User: How does a nanobody grip a site that combines a greasy helix, a charged glutamate and a strand edge offering backbone hydrogen bonds? The target is 4a-hydroxytetrahydrobiopterin dehydratase from Candidatus Kaiserbacteria.

Target sequence: MKKKLSKKELDNELRSLTHSWKFNTAHTSITLTFDHIGYIDALILVSKLVVYAEVHQQSPIITLNRDKIKISILALDKVGLTKEIFNFARLIDRLPLSTVTKRR

Starting nanobody: QVQLQESGGGLVAAGGSLRLSCAASGNTSSIVWMGWYRQAPGKERELVASIIAGGIPAYADSVKGRFTISRDNAKNTVYLAMASLKPEDTAVYYCAAFVSSSGTITFDFGSPYRYWGQGTQVTVSS

The two are predicted to dock like this:
């Protein structure tokens, strides 16, 4: 069930994430960017993310640009960012991303 | 524009094998990802297997070890080899593709950059 989160709940959900996810200004999306990721490692990550997105019925936008990967998860409509979106972001946090992309 | 055409579906006994094909035509150089989905009657469509431009495959847990996805770049065709088939694999199988719009590769799961084939029926009898 989709439930609209309060401003306080949104802040708590973002704080619960282990990577540097950020809200956009309107608080209608969260975005994570990894720098200095090799092209093949980025393709491996995307292949895993596709499966996770389909299983969890999420519609992320994943952008690959040379040495960067950008993952954005947008609110679908007036409901805004939901618990399910943050649950999906927590799954991304637990992927071996940190093992593959732990460079600064 | 990209067009996708599936083939290779049919009726097969449990424990049997089938090989599905998805031929891509049109602007095929822009394809960055292809995948197979399936939908059983009354069920939601689910991802079965995918392959990205570098040839890296991914699989749903339900088909791991039984299904193999591969790509023939010269023929712009993706294959799904299905072995050890079970009645629960009965579904319409759809091919899908994501395309890139420039030097930046973008996978937008909700955008018109994901194209679908018409589907091919796979029926596994017990």
């Amino acid at each position: 069930m989709k439930k609209k989160l309060s401003k306080k709940e949104l802040d708590n959900e973002l704080r619960s994430l282990t990577h540097s996810w950020k809200f956009n200004t309107a608080h209608t999306s969260i975005t994570l960017t990894f720098d200095h990721i090799g092209y093949i490692d980025a393709l491996i990550l995307v292949s895993k993310l596709v499966v996770y997105a389909e299983v969890h019925q999420q519609s992320p936008i994943i952008t690959l640009n040379r040495d960067k990967i950008k993952i954005s998860i947008l609110a679908l409509d007036k409901v805004g960012l939901t618990k399910e979106i943050f649950n999906f972001a927590r799954l991304i946090d637990r992927l071996p991303l940190s093992t593959v992309t732990k460079r600064r | 524009q990209v067009q996708l055409q599936e083939s290779g579906g049919g009726l097969v006994a449990a424990g049997g094998s089938l090989r599905l094909s998805c031929a891509a035509s049109g602007n095929t150089s822009s394809i960055v990802w292809m995948g197979w989905y399936r939908q059983a009657p009354g069920k939601e469509r689910e991802l079965v297997a995918s392959i990205i431009a570098g040839g890296i495959p991914a699989y749903a847990d339900s088909v791991k070890g039984r299904f193999t996805i591969s790509r023939d770049n010269a023929k712009n065709t993706v294959y799904l080899a299905m072995a050890s088939l079970k009645p629960e694999d009965t579904a319409v199988y759809y091919c899908a593709a994501f395309v890139s719009s420039s030097g930046t590769i973008t996978f937008d799961f909700g955008s018109p950059y994901r194209y679908w084939g018409q589907g091919t029926q796979v029926t596994v009898s017990s």

Expert: It needs nonpolar cover and well-placed polar partners. Every structure and binding outcome here is computed, with nothing measured. Numbering runs sequentially along each chain, without an antibody scheme.

Initially, the binder's CDR3 pairs with the target's strand backbone, while CDR1, CDR2 and the framework meet the helix. Each round mutates the parent, the best nanobody so far.

User: What comes of tyrosine in place of Phe109 and lysine in place of Arg114, both in CDR3?

Expert: The pair is predicted to diminish binding. Phe109 rests against the target's Val50, Ala53, Ser59 and Pro60, while Arg114 forms a salt bridge with its Glu54. The variant has no reliable pose, but a hydroxyl may suit that largely nonpolar pocket poorly.

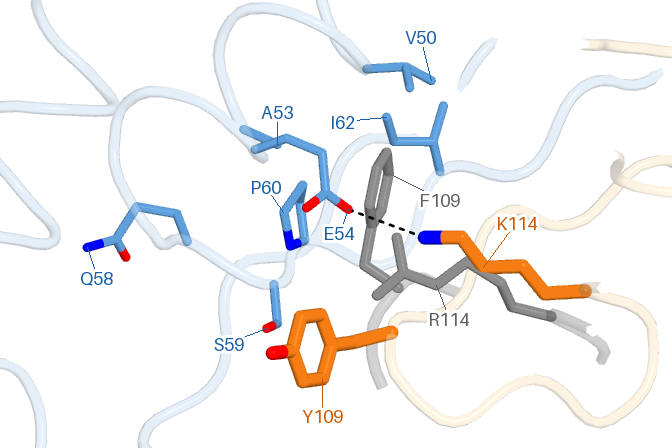
Tyrosine in place of Phe109 and lysine in place of Arg114 near target Val50 and Glu54, with old side chains gray, new ones orange and target residues blue. The close-ups each come from a single predicted structure, whose polar contacts are dashed; the text counts only contacts that most of the models share.

User: And tyrosine in place of Phe109 with methionine in place of Ile56, in CDR2?

Expert: This is a poorer predicted binder. Ile56 covers the target's Leu43 and Ile44, where flexible methionine might settle less readily. The new contacts are uncertain, and either mutation could be responsible.

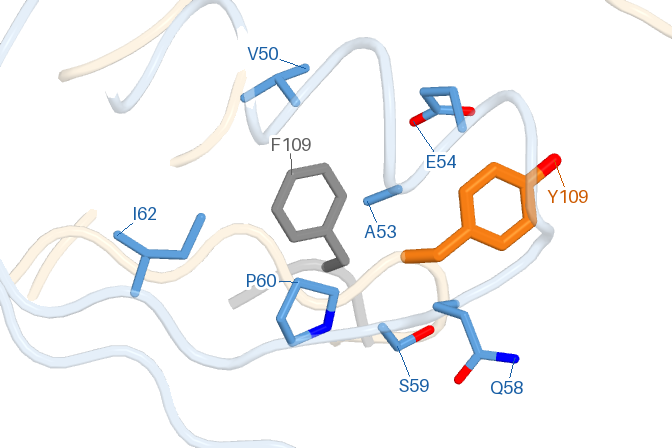
Tyrosine in place of Phe109, beside target Val50, Ala53 and Pro60.

User: How about isoleucine in place of Thr104 and tyrosine in place of Phe107, in CDR3?

Expert: The predicted effect is negative. Thr104 only grazes the target, but Phe107 lies against its Val46 and Ile62. Burying a hydroxyl there could be costly, though no dependable pose confirms it.

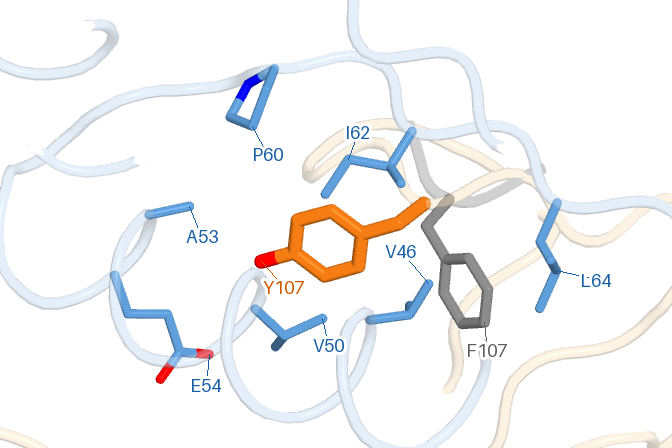
Tyrosine in place of Phe107, near target Val46 and Ile62.

User: What about phenylalanine in place of Trp33, in CDR1, with serine in place of Asp108, in CDR3?

Expert: The variant underperforms in silico. Trp33 leans on target Val50, and Asp108 on target Ile61. Both replacements are smaller and may cover less surface, but their placement is unresolved.

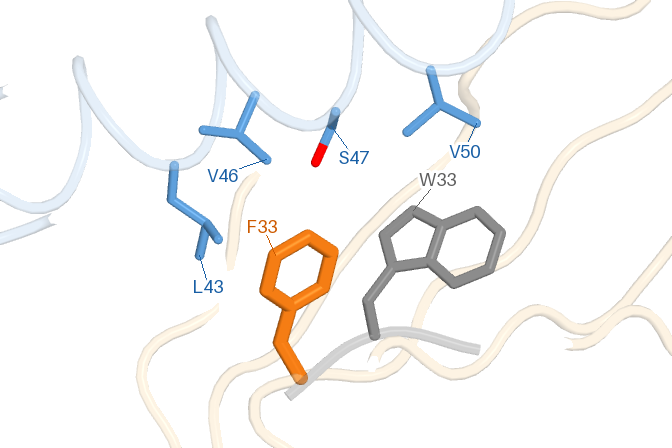
Phenylalanine in place of Trp33, near target Val46 and Val50.

User: Suppose we put phenylalanine in place of Gly54, in CDR2, and tryptophan in place of Thr104?

Expert: The modelled interaction gets weaker. Gly54 skims the target's Leu43, and Thr104 its strand from Thr63 to Asn65. Large rings may not fit these margins; there is no trustworthy pose to check.

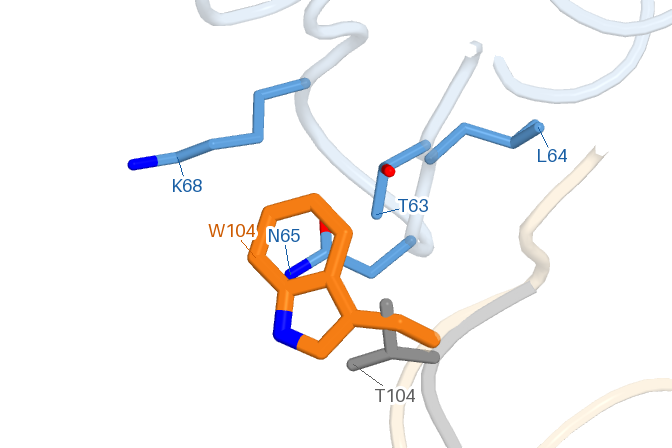
Tryptophan in place of Thr104, beside target Thr63, Leu64 and Asn65.

User: What follows from leucine in place of Tyr59, in CDR2, and threonine in place of Asp108?

Expert: Together they are predicted to diminish binding. Tyr59 brushes target Val51, while Asp108 meets target Ile61. With the variant's position uncertain, those contacts don't explain the loss.

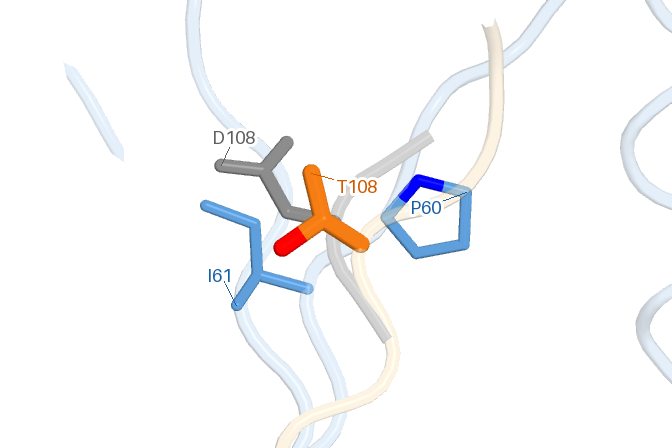
Threonine in place of Asp108, beside target Pro60 and Ile61.

User: And serine in place of Gly54 with glutamate in place of Ile56?

Expert: That makes a poorer predicted binder. No convincing pose emerges, but glutamate would bring charge to the target's oily Leu43 and Ile44, which isoleucine covers. Serine may contribute too.

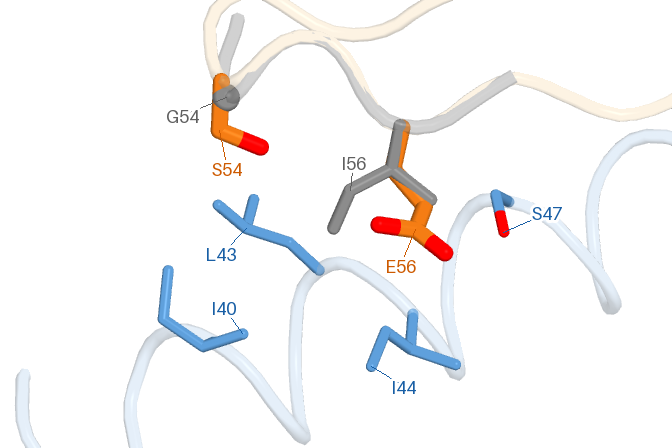
Glutamate in place of Ile56 and serine in place of Gly54, laid onto the parent's pose near target Leu43 and Ile44.

User: How do threonine in place of Ile56 and asparagine in place of Phe107 fare?

Expert: The predicted effect is strongly negative, and the pose is unclear. Both mutations shrink a hydrophobic side chain and make it polar, plausibly sacrificing cover over the target's Leu43, Ile44, Val46 and Ile62.

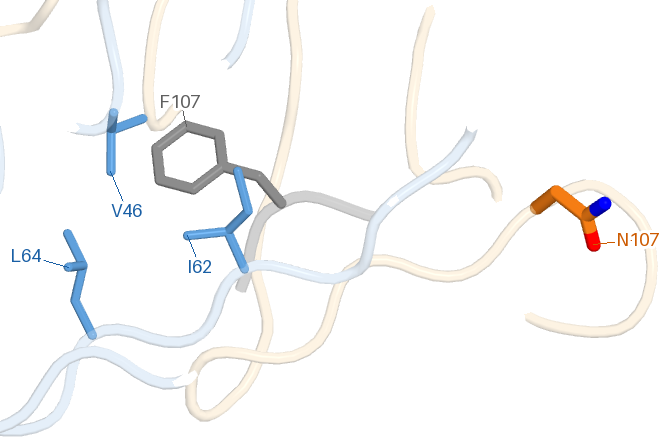
Asparagine in place of Phe107, laid onto the parent's pose near target Val46 and Ile62.

User: What about isoleucine in place of Phe107 and asparagine in place of Gly110, also in CDR3?

Expert: The modelled interaction gets much stronger, and this becomes the parent. Ile107 keeps the backbone hydrogen bond to target Ile62, while its packing shifts from the target's Val46 and Ile62 to Val50. Asn110 hydrogen-bonds to the backbone of target Ser59, which glycine hardly reached. Branched isoleucine suits strands, and an amide suits exposed backbone, so either or both may help.

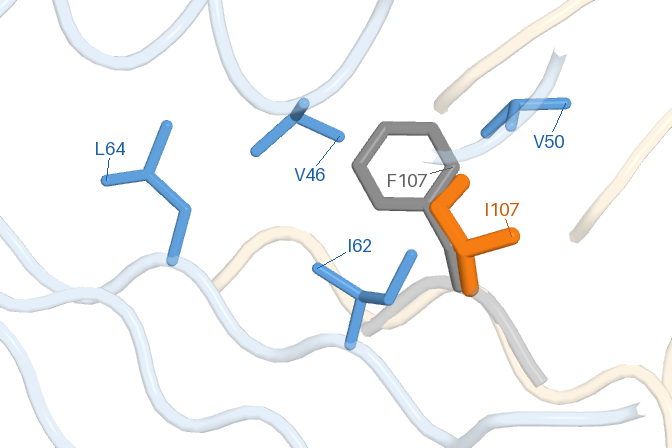
Isoleucine in place of Phe107, among target Val46, Val50 and Ile62.

User: From there, what of leucine in place of Ile52, in CDR2, and arginine in place of Phe109?

Expert: This is a far poorer predicted binder, with no settled pose. Ile52 fits against target Leu43 and Val46, and leucine branches differently. Arginine would put charge beside target Val50 and Ala53, probably the greater disturbance.

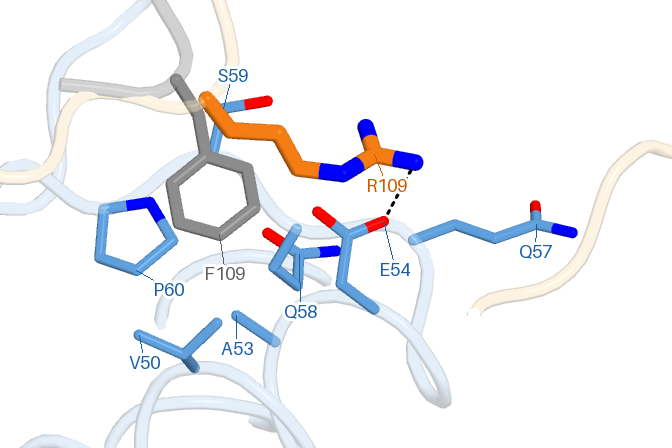
Arginine in place of Phe109, near target Val50, Ala53 and Glu54.

User: And asparagine in place of Thr104 with histidine in place of Thr106, in CDR3?

Expert: Predicted binding is essentially unchanged, so the parent stays. Both threonines make only glancing contact, whereas Asn104 rests on target Asn65 and His106 hydrogen-bonds to target Thr63. Such bonds may merely replace bonds to water.

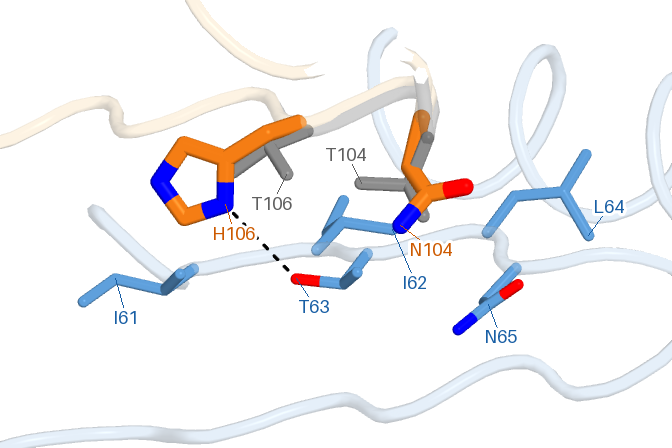
Histidine in place of Thr106 and asparagine in place of Thr104, along target Ile61 to Asn65.

User: What happens with proline in place of Ile56 and tyrosine in place of Phe109?

Expert: The pair underperforms in silico. Pro56 still meets target Leu43 and Ile44. Tyr109 gains a hydrogen bond to target Glu54, but loses the packing on target Val50 and Ala53 and the backbone bond to target Pro60. Its hydroxyl may pull the ring out of position, which would fit the earlier Tyr109 variants, though none isolates it.

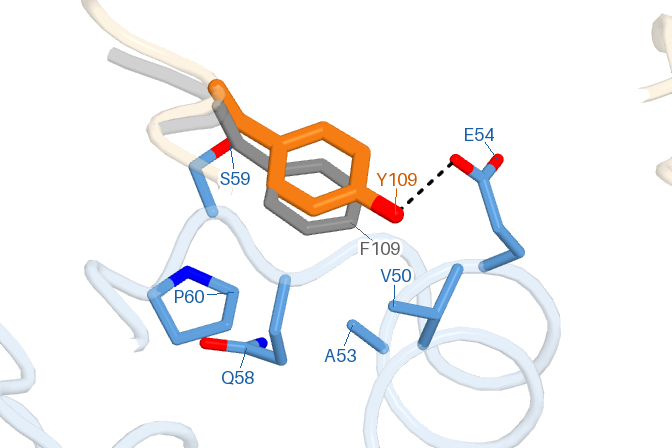
Tyrosine in place of Phe109, near target Glu54, Ser59 and Pro60.

User: How about asparagine in place of Ala58, in CDR2, and tryptophan in place of Phe98, in CDR3?

Expert: They are predicted to boost binding, and both pass into the new parent. Ala58 only skirts the target's Ser47 and Val51; Asn58 hydrogen-bonds to the first and nestles against the second. Trp98 reaches target Val50, where phenylalanine has no consistent contact. Both larger side chains seem to fill gaps along the helix, so the credit cannot be divided.

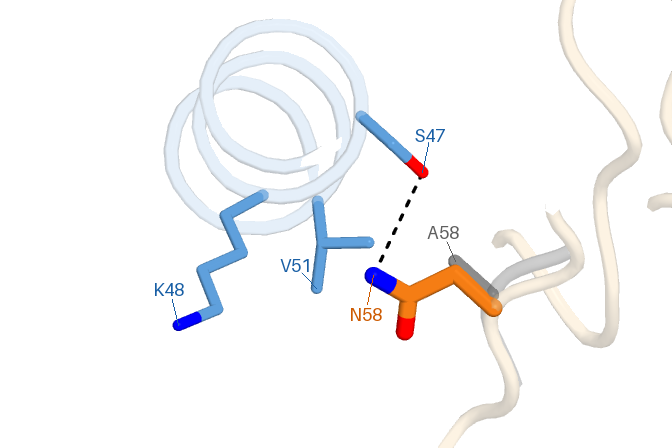
Asparagine in place of Ala58, beside target Ser47 and Val51.

User: Then aspartate in place of Asn58 and tyrosine in place of Arg114?

Expert: The modelled interaction gets much weaker, leaving no credible pose. Tyrosine cannot reproduce the salt bridge with target Glu54, and aspartate replaces the amide bonded to target Ser47 with a charge beside target Val51. Either could hurt.

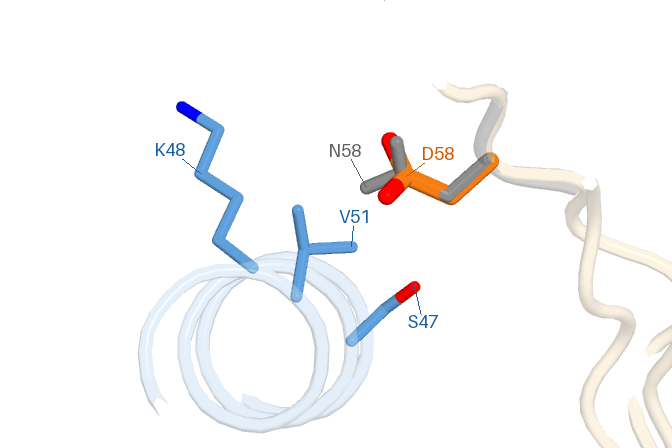
Aspartate in place of Asn58, laid onto the parent's pose near target Ser47, Lys48 and Val51.

User: What about glutamine in place of Ser50, in CDR2, and glutamine in place of Asp108?

Expert: The predicted effect is sharply negative. Gln108 still meets target Ile61, and Gln50, like serine, only brushes the helix. Elsewhere, the binder's Trp33 gains contact with target Leu43 and Ser47, but Tyr37 loses its hydrogen bond to target Glu54, and Leu47 and Ile52 lose some packing. Extra bulk at binder position 50 may shift the interface.

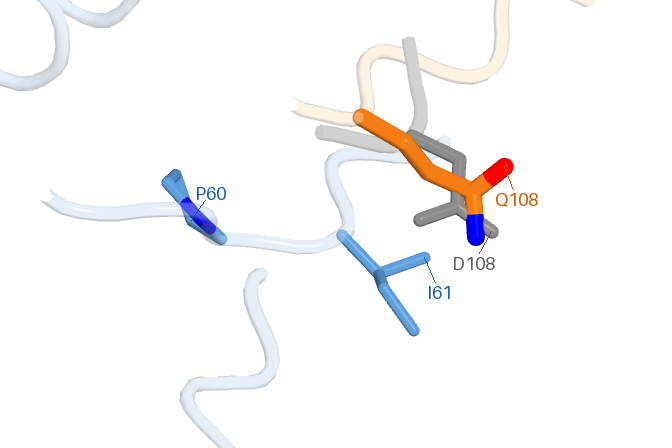
Glutamine in place of Asp108, beside target Pro60 and Ile61.

User: And methionine in place of the binder's Ala53, in CDR2, with tyrosine in place of Thr106?

Expert: The variant underperforms badly in silico. Met53 remains peripheral, grazing target Tyr39 as well as Leu43, while Tyr106 makes firmer contact with target Ile61 than threonine does. These contacts don't account for the drop.

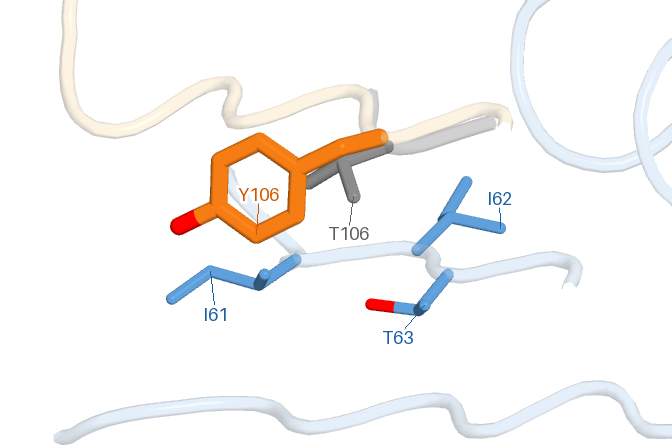
Tyrosine in place of Thr106, beside target Ile61, Ile62 and Thr63.

User: What do asparagine in place of Ser50 and aspartate in place of Asn110 do?

Expert: They are predicted to diminish binding greatly. Asn50 touches the helix only lightly, and Asp110 loses the hydrogen bond to the backbone of target Ser59, perhaps because a carboxylate cannot donate one. Ile107 also leaves target Val50, and Phe109 loses its backbone bond to target Pro60, suggesting that CDR3 loosens.

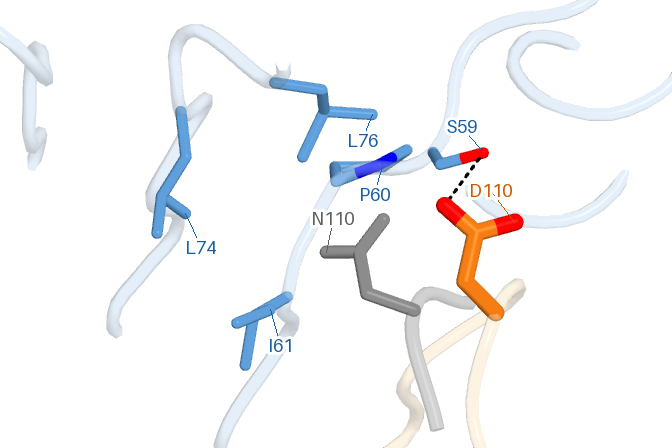
Aspartate in place of Asn110, near target Ser59 and Leu76.

User: Which design comes out best overall?

Expert: The one carrying Asn58, Trp98, Ile107 and Asn110. It is a far better predicted binder than the start, with a confidently modelled interface.

Final nanobody: QVQLQESGGGLVAAGGSLRLSCAASGNTSSIVWMGWYRQAPGKERELVASIIAGGIPNYADSVKGRFTISRDNAKNTVYLAMASLKPEDTAVYYCAAWVSSSGTITIDFNSPYRYWGQGTQVTVSS

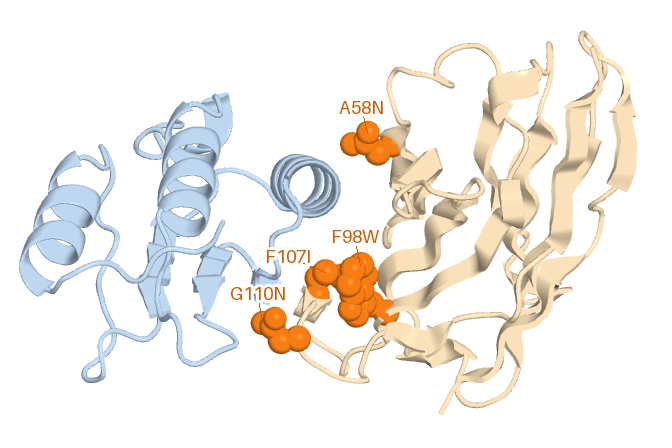
The final complex, with the target pale blue, the binder pale orange and side chains differing from the start as orange spheres.

User: So what does this target want from a binder?

Expert: The predictions favor hydrophobic cover on its helix: the binder's Trp33, Trp98, Ile107 and Phe109 around target Val50, with Ile52 and Ile56 over target Leu43. The binder's Ile105, Ile107 and Phe109 also pair with the backbone of target Leu64, Ile62 and Pro60, while Asp108 rests on target Ile61.

Among the binder's polar groups, they favor neutral amides at 58 and 110, facing target Ser47 and Ser59, and Tyr37 and Arg114 engaging target Glu54.

Because mutations come in pairs, the cautions are tentative. The predictions disfavor polar or charged groups at binder positions 56, 107 and 109, aspartate at 58 or 110, and larger side chains at 50 or bulky rings at the margins.